# Interface changes in a nanobody designed against Geomicrobium acylphosphatase

The nanobody covered a surface of Geomicrobium acylphosphatase formed by one face of a helix, the neighbouring strands and nearby loops. All structures and effects on binding were computed, not measured.

Target: MRYHIVVHGAVQGVGFRQFTLQTAKKHHLSGWVRNRSDGAVEMNVQGDHSSMDSFLEEIRKGNDLSNVEDFITTKKENENDDSTFKIVY

Starting nanobody: QVQLVESGGGLAKPGGSLRLSCVATGTISSNSIMGWYRQAPGKDRELVAEIFASGFRLYADSVKGRFTISRDDAKNAVYLQMSDLKSEDTAVYYCNIDDEVRRGGLLITIEYWGQGTRVTVSS

Residues were numbered sequentially along each chain, without antibody conventions. Every change was made to the binder, in the best design so far (the working design).

## Arg57 to Thr

Arg57 to Thr left predicted binding essentially unaltered. In CDR2, Arg57 had only grazed target Arg60, whereas Thr hydrogen-bonded to it through the backbone, which needs no particular side chain. The change was not kept.

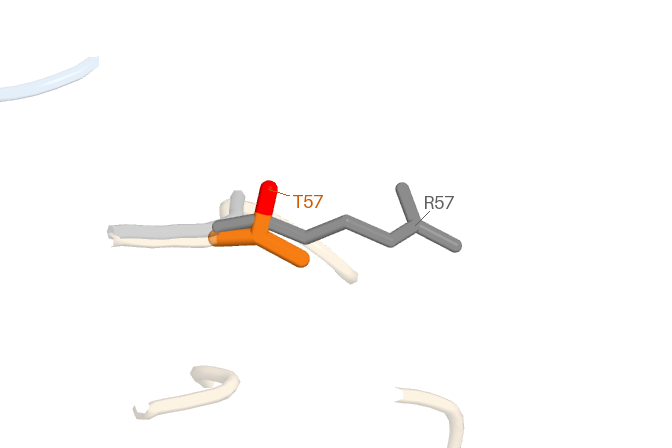
Arg57 to Thr, with no target residue near enough to draw; close-ups show old side chains in gray, new ones in orange and target residues in blue. The close-ups each come from a single predicted structure, whose polar contacts are dashed; the discussion ignores those that don't recur across predictions.

## Ser54 to Lys and Phe56 to Asn

With Ser54 to Lys and Phe56 to Asn, predicted binding fell sharply, and no reliable complex was obtained. In CDR2, Ser54 had hydrogen-bonded to target Asp53 and Glu57, while Phe56 lay against target Leu56, Glu57 and Arg60. Lys may have been too long despite its complementary charge, or Asn too small and polar.

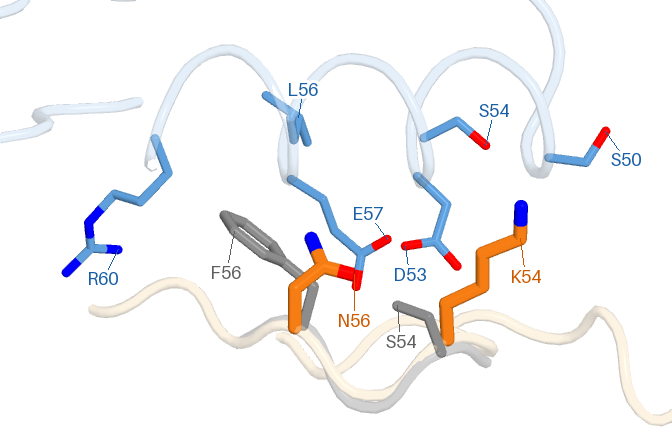
Ser54 to Lys and Phe56 to Asn, overlaid on the earlier pose, with target Asp53, Leu56, Glu57 and Arg60.

## Ser54 to Asn

Taken on its own, Ser54 to Asn appeared to strongly disfavor modelled binding, and the binder's placement became uncertain. Asn can also donate hydrogen bonds, so the small hydroxyl's fit against target Asp53 and Glu57 probably mattered more than polarity alone.

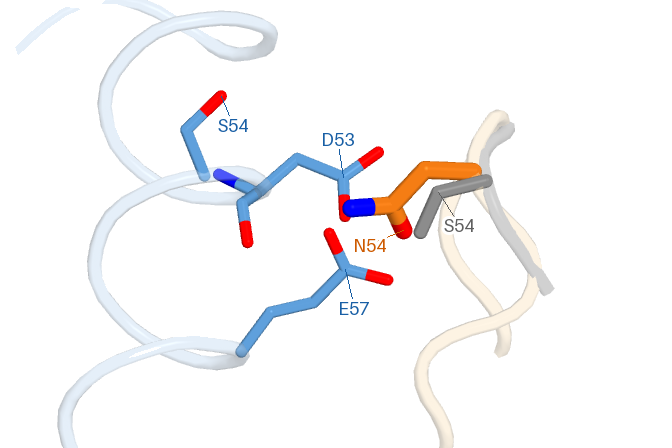
Ser54 to Asn, overlaid on the earlier pose, with target Asp53, Ser54 and Glu57.

## Asn31 to Ser and Phe56 to Trp

Following Asn31 to Ser and Phe56 to Trp, the complex showed greatly impaired predicted binding and no dependable arrangement. Asn31, in CDR1, had made a backbone hydrogen bond to target His49, which Ser could in principle retain. Trp may have been too bulky for the helix surface, but neither change was tested alone.

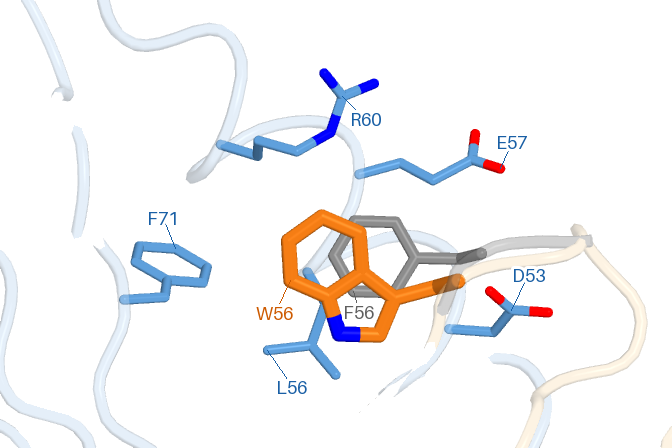
Phe56 to Trp, with target Leu56, Glu57, Arg60 and Phe71.

## Glu50 to Gly and Phe52 to His

From what the model said, Glu50 to Gly with Phe52 to His likely diminished binding greatly, and docking was unresolved. In CDR2, Glu50 had hydrogen-bonded to target Tyr3 and formed a salt bridge with Lys75. Phe52 had contacted target Met1, Tyr3, Met52, Asp53 and Leu56. Gly removed the carboxylate, and polar His presumably suited that largely hydrophobic patch poorly.

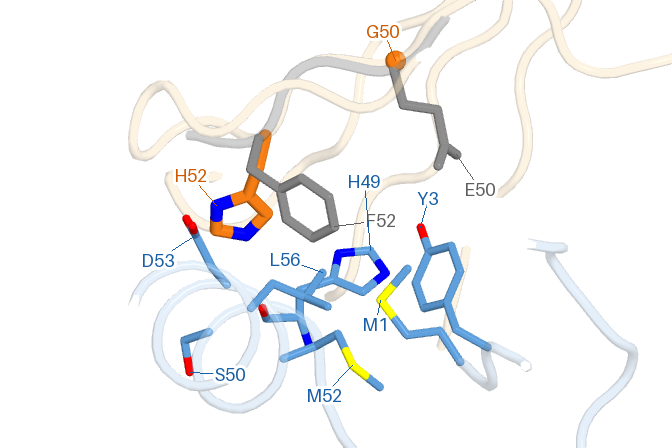
Glu50 to Gly and Phe52 to His, overlaid on the earlier pose, with target Met1, Tyr3, Met52 and Leu56.

## Leu58 to Phe

Per the model, binding moved downward after Leu58 to Phe. Leu58, in CDR2, had rested on target Tyr3, Phe71 and Thr73. Phe kept these contacts and also reached target Leu56, so the loss was not evident from the contacts; the rigid ring may have fitted less well.

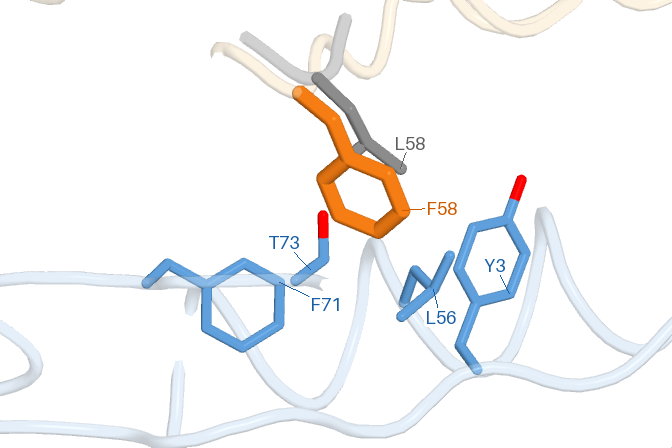
Leu58 to Phe, with target Tyr3, Leu56, Phe71 and Thr73.

## Asn31 to Gln and Glu100 to Tyr

Asn31 to Gln with Glu100 to Tyr produced much weaker predicted binding and no trustworthy structure. Like Asn31, Glu100 in CDR3 had hydrogen-bonded to target His49, in its case to the backbone. It also lay against target Asp48. Removing that like-charge pairing evidently did not make up for whatever the two changes disturbed.

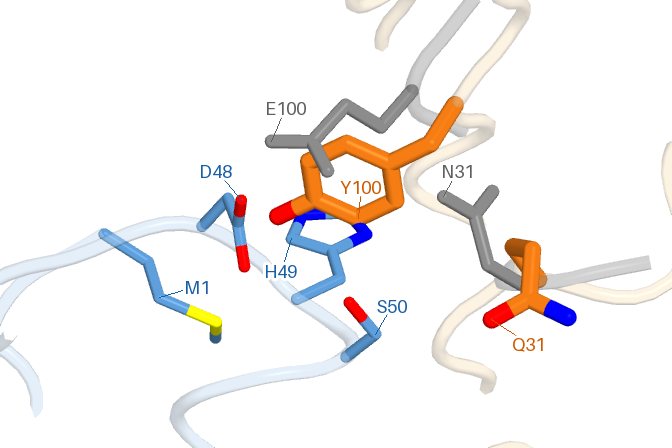
Asn31 to Gln and Glu100 to Tyr, overlaid on the earlier pose, with target Asp48, His49 and Ser50.

## Ile33 to Val and Thr109 to Glu

With Ile33 to Val and Thr109 to Glu, predicted binding went up. Val, in CDR1, preserved the packing against target Met1 and His49. In CDR3, Thr109 had only brushed His49, whereas the longer Glu hydrogen-bonded to target His49 and Asn78. Those bonds were a plausible, though unisolated, cause. Both changes entered the working design.

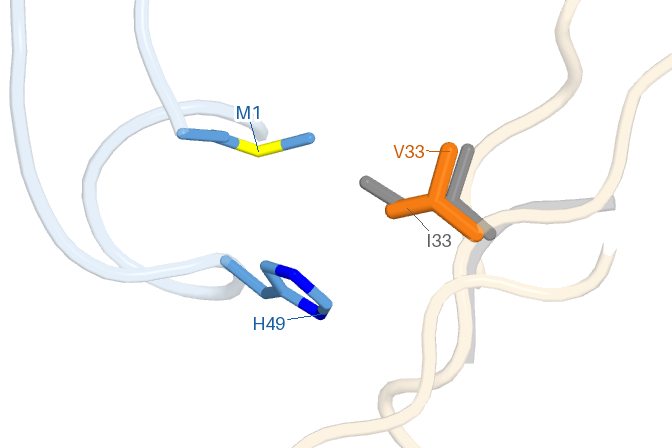
Ile33 to Val, with target Met1 and His49.

## Ala53 to His and Ser54 to Ala

Taken together, Ala53 to His and Ser54 to Ala appeared to strongly disfavor modelled binding. Binder position 53, in CDR2, stayed marginal to target Asp53. Ala54 kept the backbone hydrogen bond to Asp53 but lost the side-chain bonds to Asp53 and Glu57, consistent with a need for the hydroxyl.

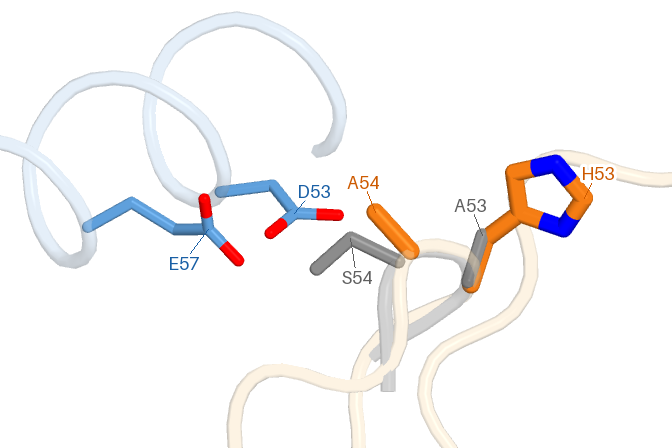
Ala53 to His and Ser54 to Ala, with target Asp53 and Glu57.

## Asp98 to Glu

Following Asp98 to Glu, the complex showed about the same predicted binding. Asp98, in CDR3, had touched and hydrogen-bonded to target His49 and formed a salt bridge with Lys75. Glu retained only the salt bridge, suggesting that charge mattered most. The working design kept Asp.

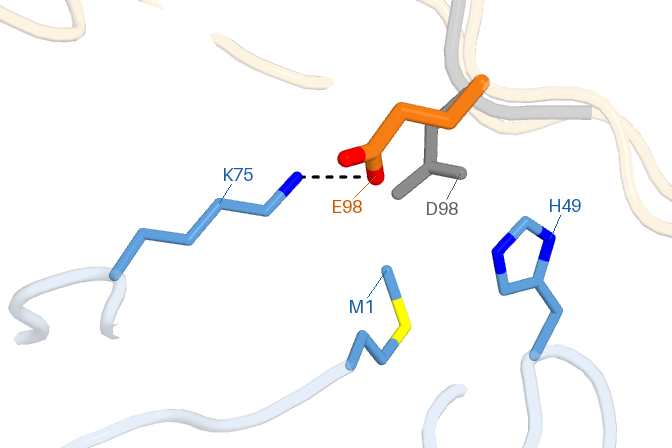
Asp98 to Glu, with target Met1, His49 and Lys75.

## Asp98 to Tyr

According to the model, Asp98 to Tyr likely diminished binding severely, leaving no credible docking. Unlike Asp or Glu, Tyr could not form a salt bridge with target Lys75, and its ring may also have crowded target His49.

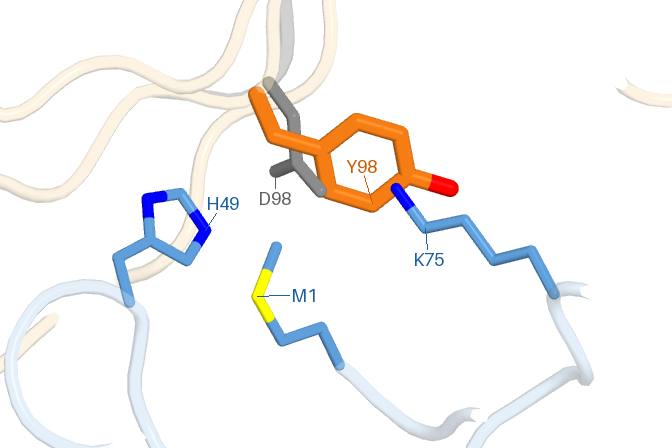
Asp98 to Tyr, with target Met1, His49 and Lys75.

## Glu100 to Leu and Leu107 to Phe

Modelled binding moved far downward after Glu100 to Leu and Leu107 to Phe, and the binder could not be placed reliably. Both CDR3 residues had lain against target Asp48. Like Tyr earlier, Leu could not reproduce the carboxylate's bond to the target His49 backbone, although the bulkier Phe107 may also have contributed.

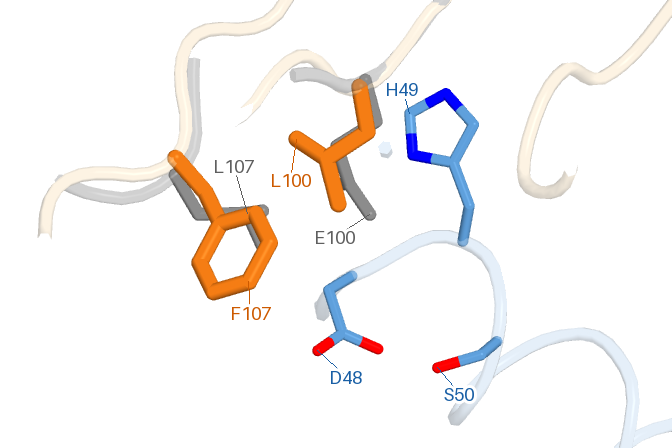
Glu100 to Leu and Leu107 to Phe, with target Asp48, His49 and Ser50.

## Phe56 to Leu and Tyr59 to Arg

Phe56 to Leu with Tyr59 to Arg produced weaker predicted binding. The smaller side chain still met target Leu56 and Glu57 but no longer reached Arg60. Tyr59, in CDR2, had made no consistent contact, whereas Arg brought a positive charge near target Arg60. Lost packing, repulsion or both could have been responsible.

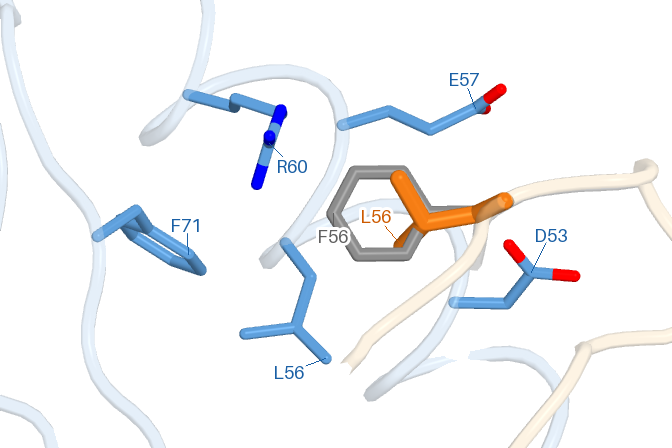
Phe56 to Leu, with target Leu56, Glu57 and Arg60.

## Asn31 to Thr and Arg57 to Thr

With Asn31 to Thr and Arg57 to Thr, predicted binding rose. Their backbone hydrogen bonds to target His49 and Arg60, respectively, were present before and after, and binder Glu109 lost its bond to His49, so the contacts did not explain the gain. Thr57 alone had been neutral, but in an earlier background. Both changes were carried forward.

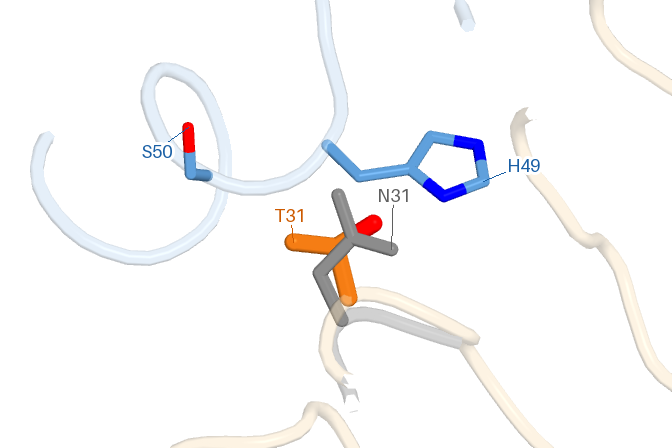
Asn31 to Thr, with target His49 and Ser50.

## Glu111 to Tyr

Taken on its own, Glu111 to Tyr appeared to favor modelled binding. Either side chain at this CDR3 position only skimmed target Lys75, suggesting an indirect effect. Binder framework residue Lys64 gained a hydrogen bond to the target Phe71 backbone, and binder Glu109 exchanged its bond to target Asn78 for one to His49. Tyr111 joined the working design.

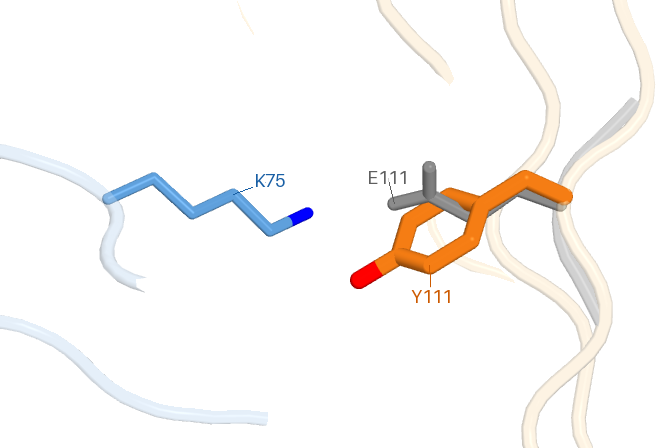
Glu111 to Tyr, with target Lys75.

## Thr31 to Glu and Val33 to Met

Following Thr31 to Glu and Val33 to Met, the complex showed severely impaired predicted binding. Thr31 had by then only grazed target His49 and Ser50, while Glu made a backbone hydrogen bond to His49. Met33 kept contact with target Met1 but left His49 for Lys75, against which binder Glu50 no longer packed. The longer Met may have intruded on that charge pair.

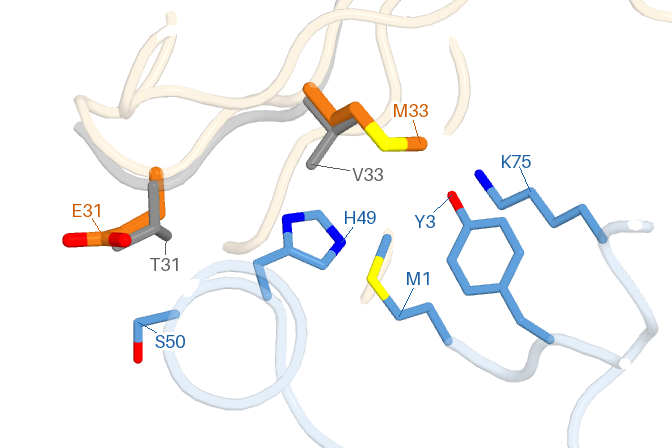
Thr31 to Glu and Val33 to Met, with target Met1, His49, Ser50 and Lys75.

## Phe52 to Leu and Ala53 to Pro

From what the model said, Phe52 to Leu with Ala53 to Pro likely diminished binding greatly. Leu touched only target Asp53, giving up Met1, Tyr3, Met52 and Leu56. Pro, like Ala, hardly contacted the target but may have distorted CDR2. Binder Glu109 regained its bond to target Asn78, evidently without compensating.

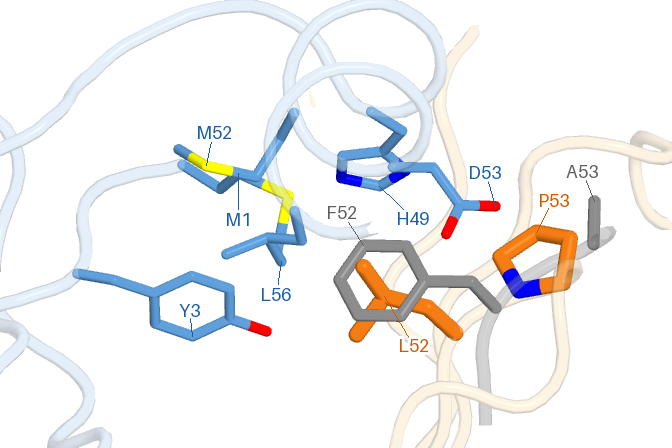
Phe52 to Leu and Ala53 to Pro, with target Met1, Tyr3, Met52, Asp53 and Leu56.

## Phe52 to Trp and Phe56 to Trp

Per the model, binding moved steeply downward after Phe52 to Trp and Phe56 to Trp. Trp52 kept the same partners, while Trp56 exchanged target Glu57 for Thr73. Binder Val33 lost target Met1 and His49, and Glu50 lost its packing against Lys75. Binder Glu100 approached the like-charged target Asp48, although Glu109 bonded to Asn78. The larger rings may have displaced neighbouring contacts.

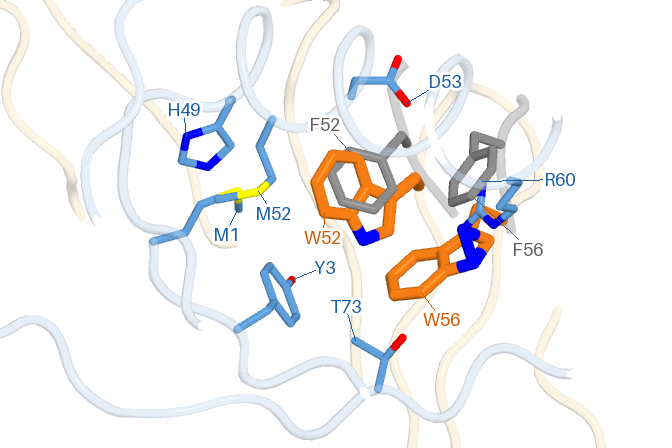
Phe52 to Trp and Phe56 to Trp, with target Met1, Tyr3, Met52, Arg60 and Thr73.

## The best design overall

The best design carried Asn31 to Thr, Ile33 to Val, Arg57 to Thr, Thr109 to Glu and Glu111 to Tyr. Its interface was confidently modelled, and its predicted binding far exceeded that of the start.

Final nanobody: QVQLVESGGGLAKPGGSLRLSCVATGTISSTSVMGWYRQAPGKDRELVAEIFASGFTLYADSVKGRFTISRDDAKNAVYLQMSDLKSEDTAVYYCNIDDEVRRGGLLIEIYYWGQGTRVTVSS

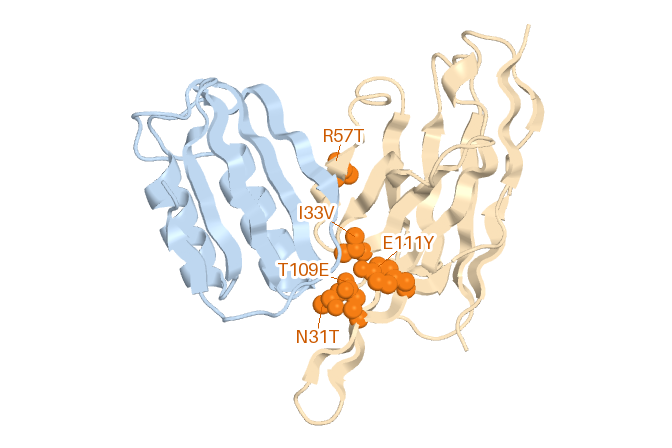
The final complex, with the target pale blue, the binder pale orange and side chains differing from the start as orange spheres.

## What the predictions favored

The predictions favored a closely fitted CDR2: Phe52 on the hydrophobic patch around target Met1, Tyr3, Met52 and Leu56, Phe56 along the helix, Leu58 on the strands, and the small Ser54 hydroxyl at target Asp53. They also favored binder carboxylates, with Glu50 and either Asp or Glu at 98 facing target Lys75, and Glu100 and Glu109 bonding to target His49. A compact Val33 suited target Met1 and His49. Thr31, Thr57 and Tyr111 accompanied gains without a clear direct cause.

The predictions argued against replacing Ser54, enlarging Leu58, lengthening Val33 to Met, resizing either Phe or removing the carboxylates at 50, 98 and 100. Only at positions 54, 58 and 98 did that advice rest on isolated changes.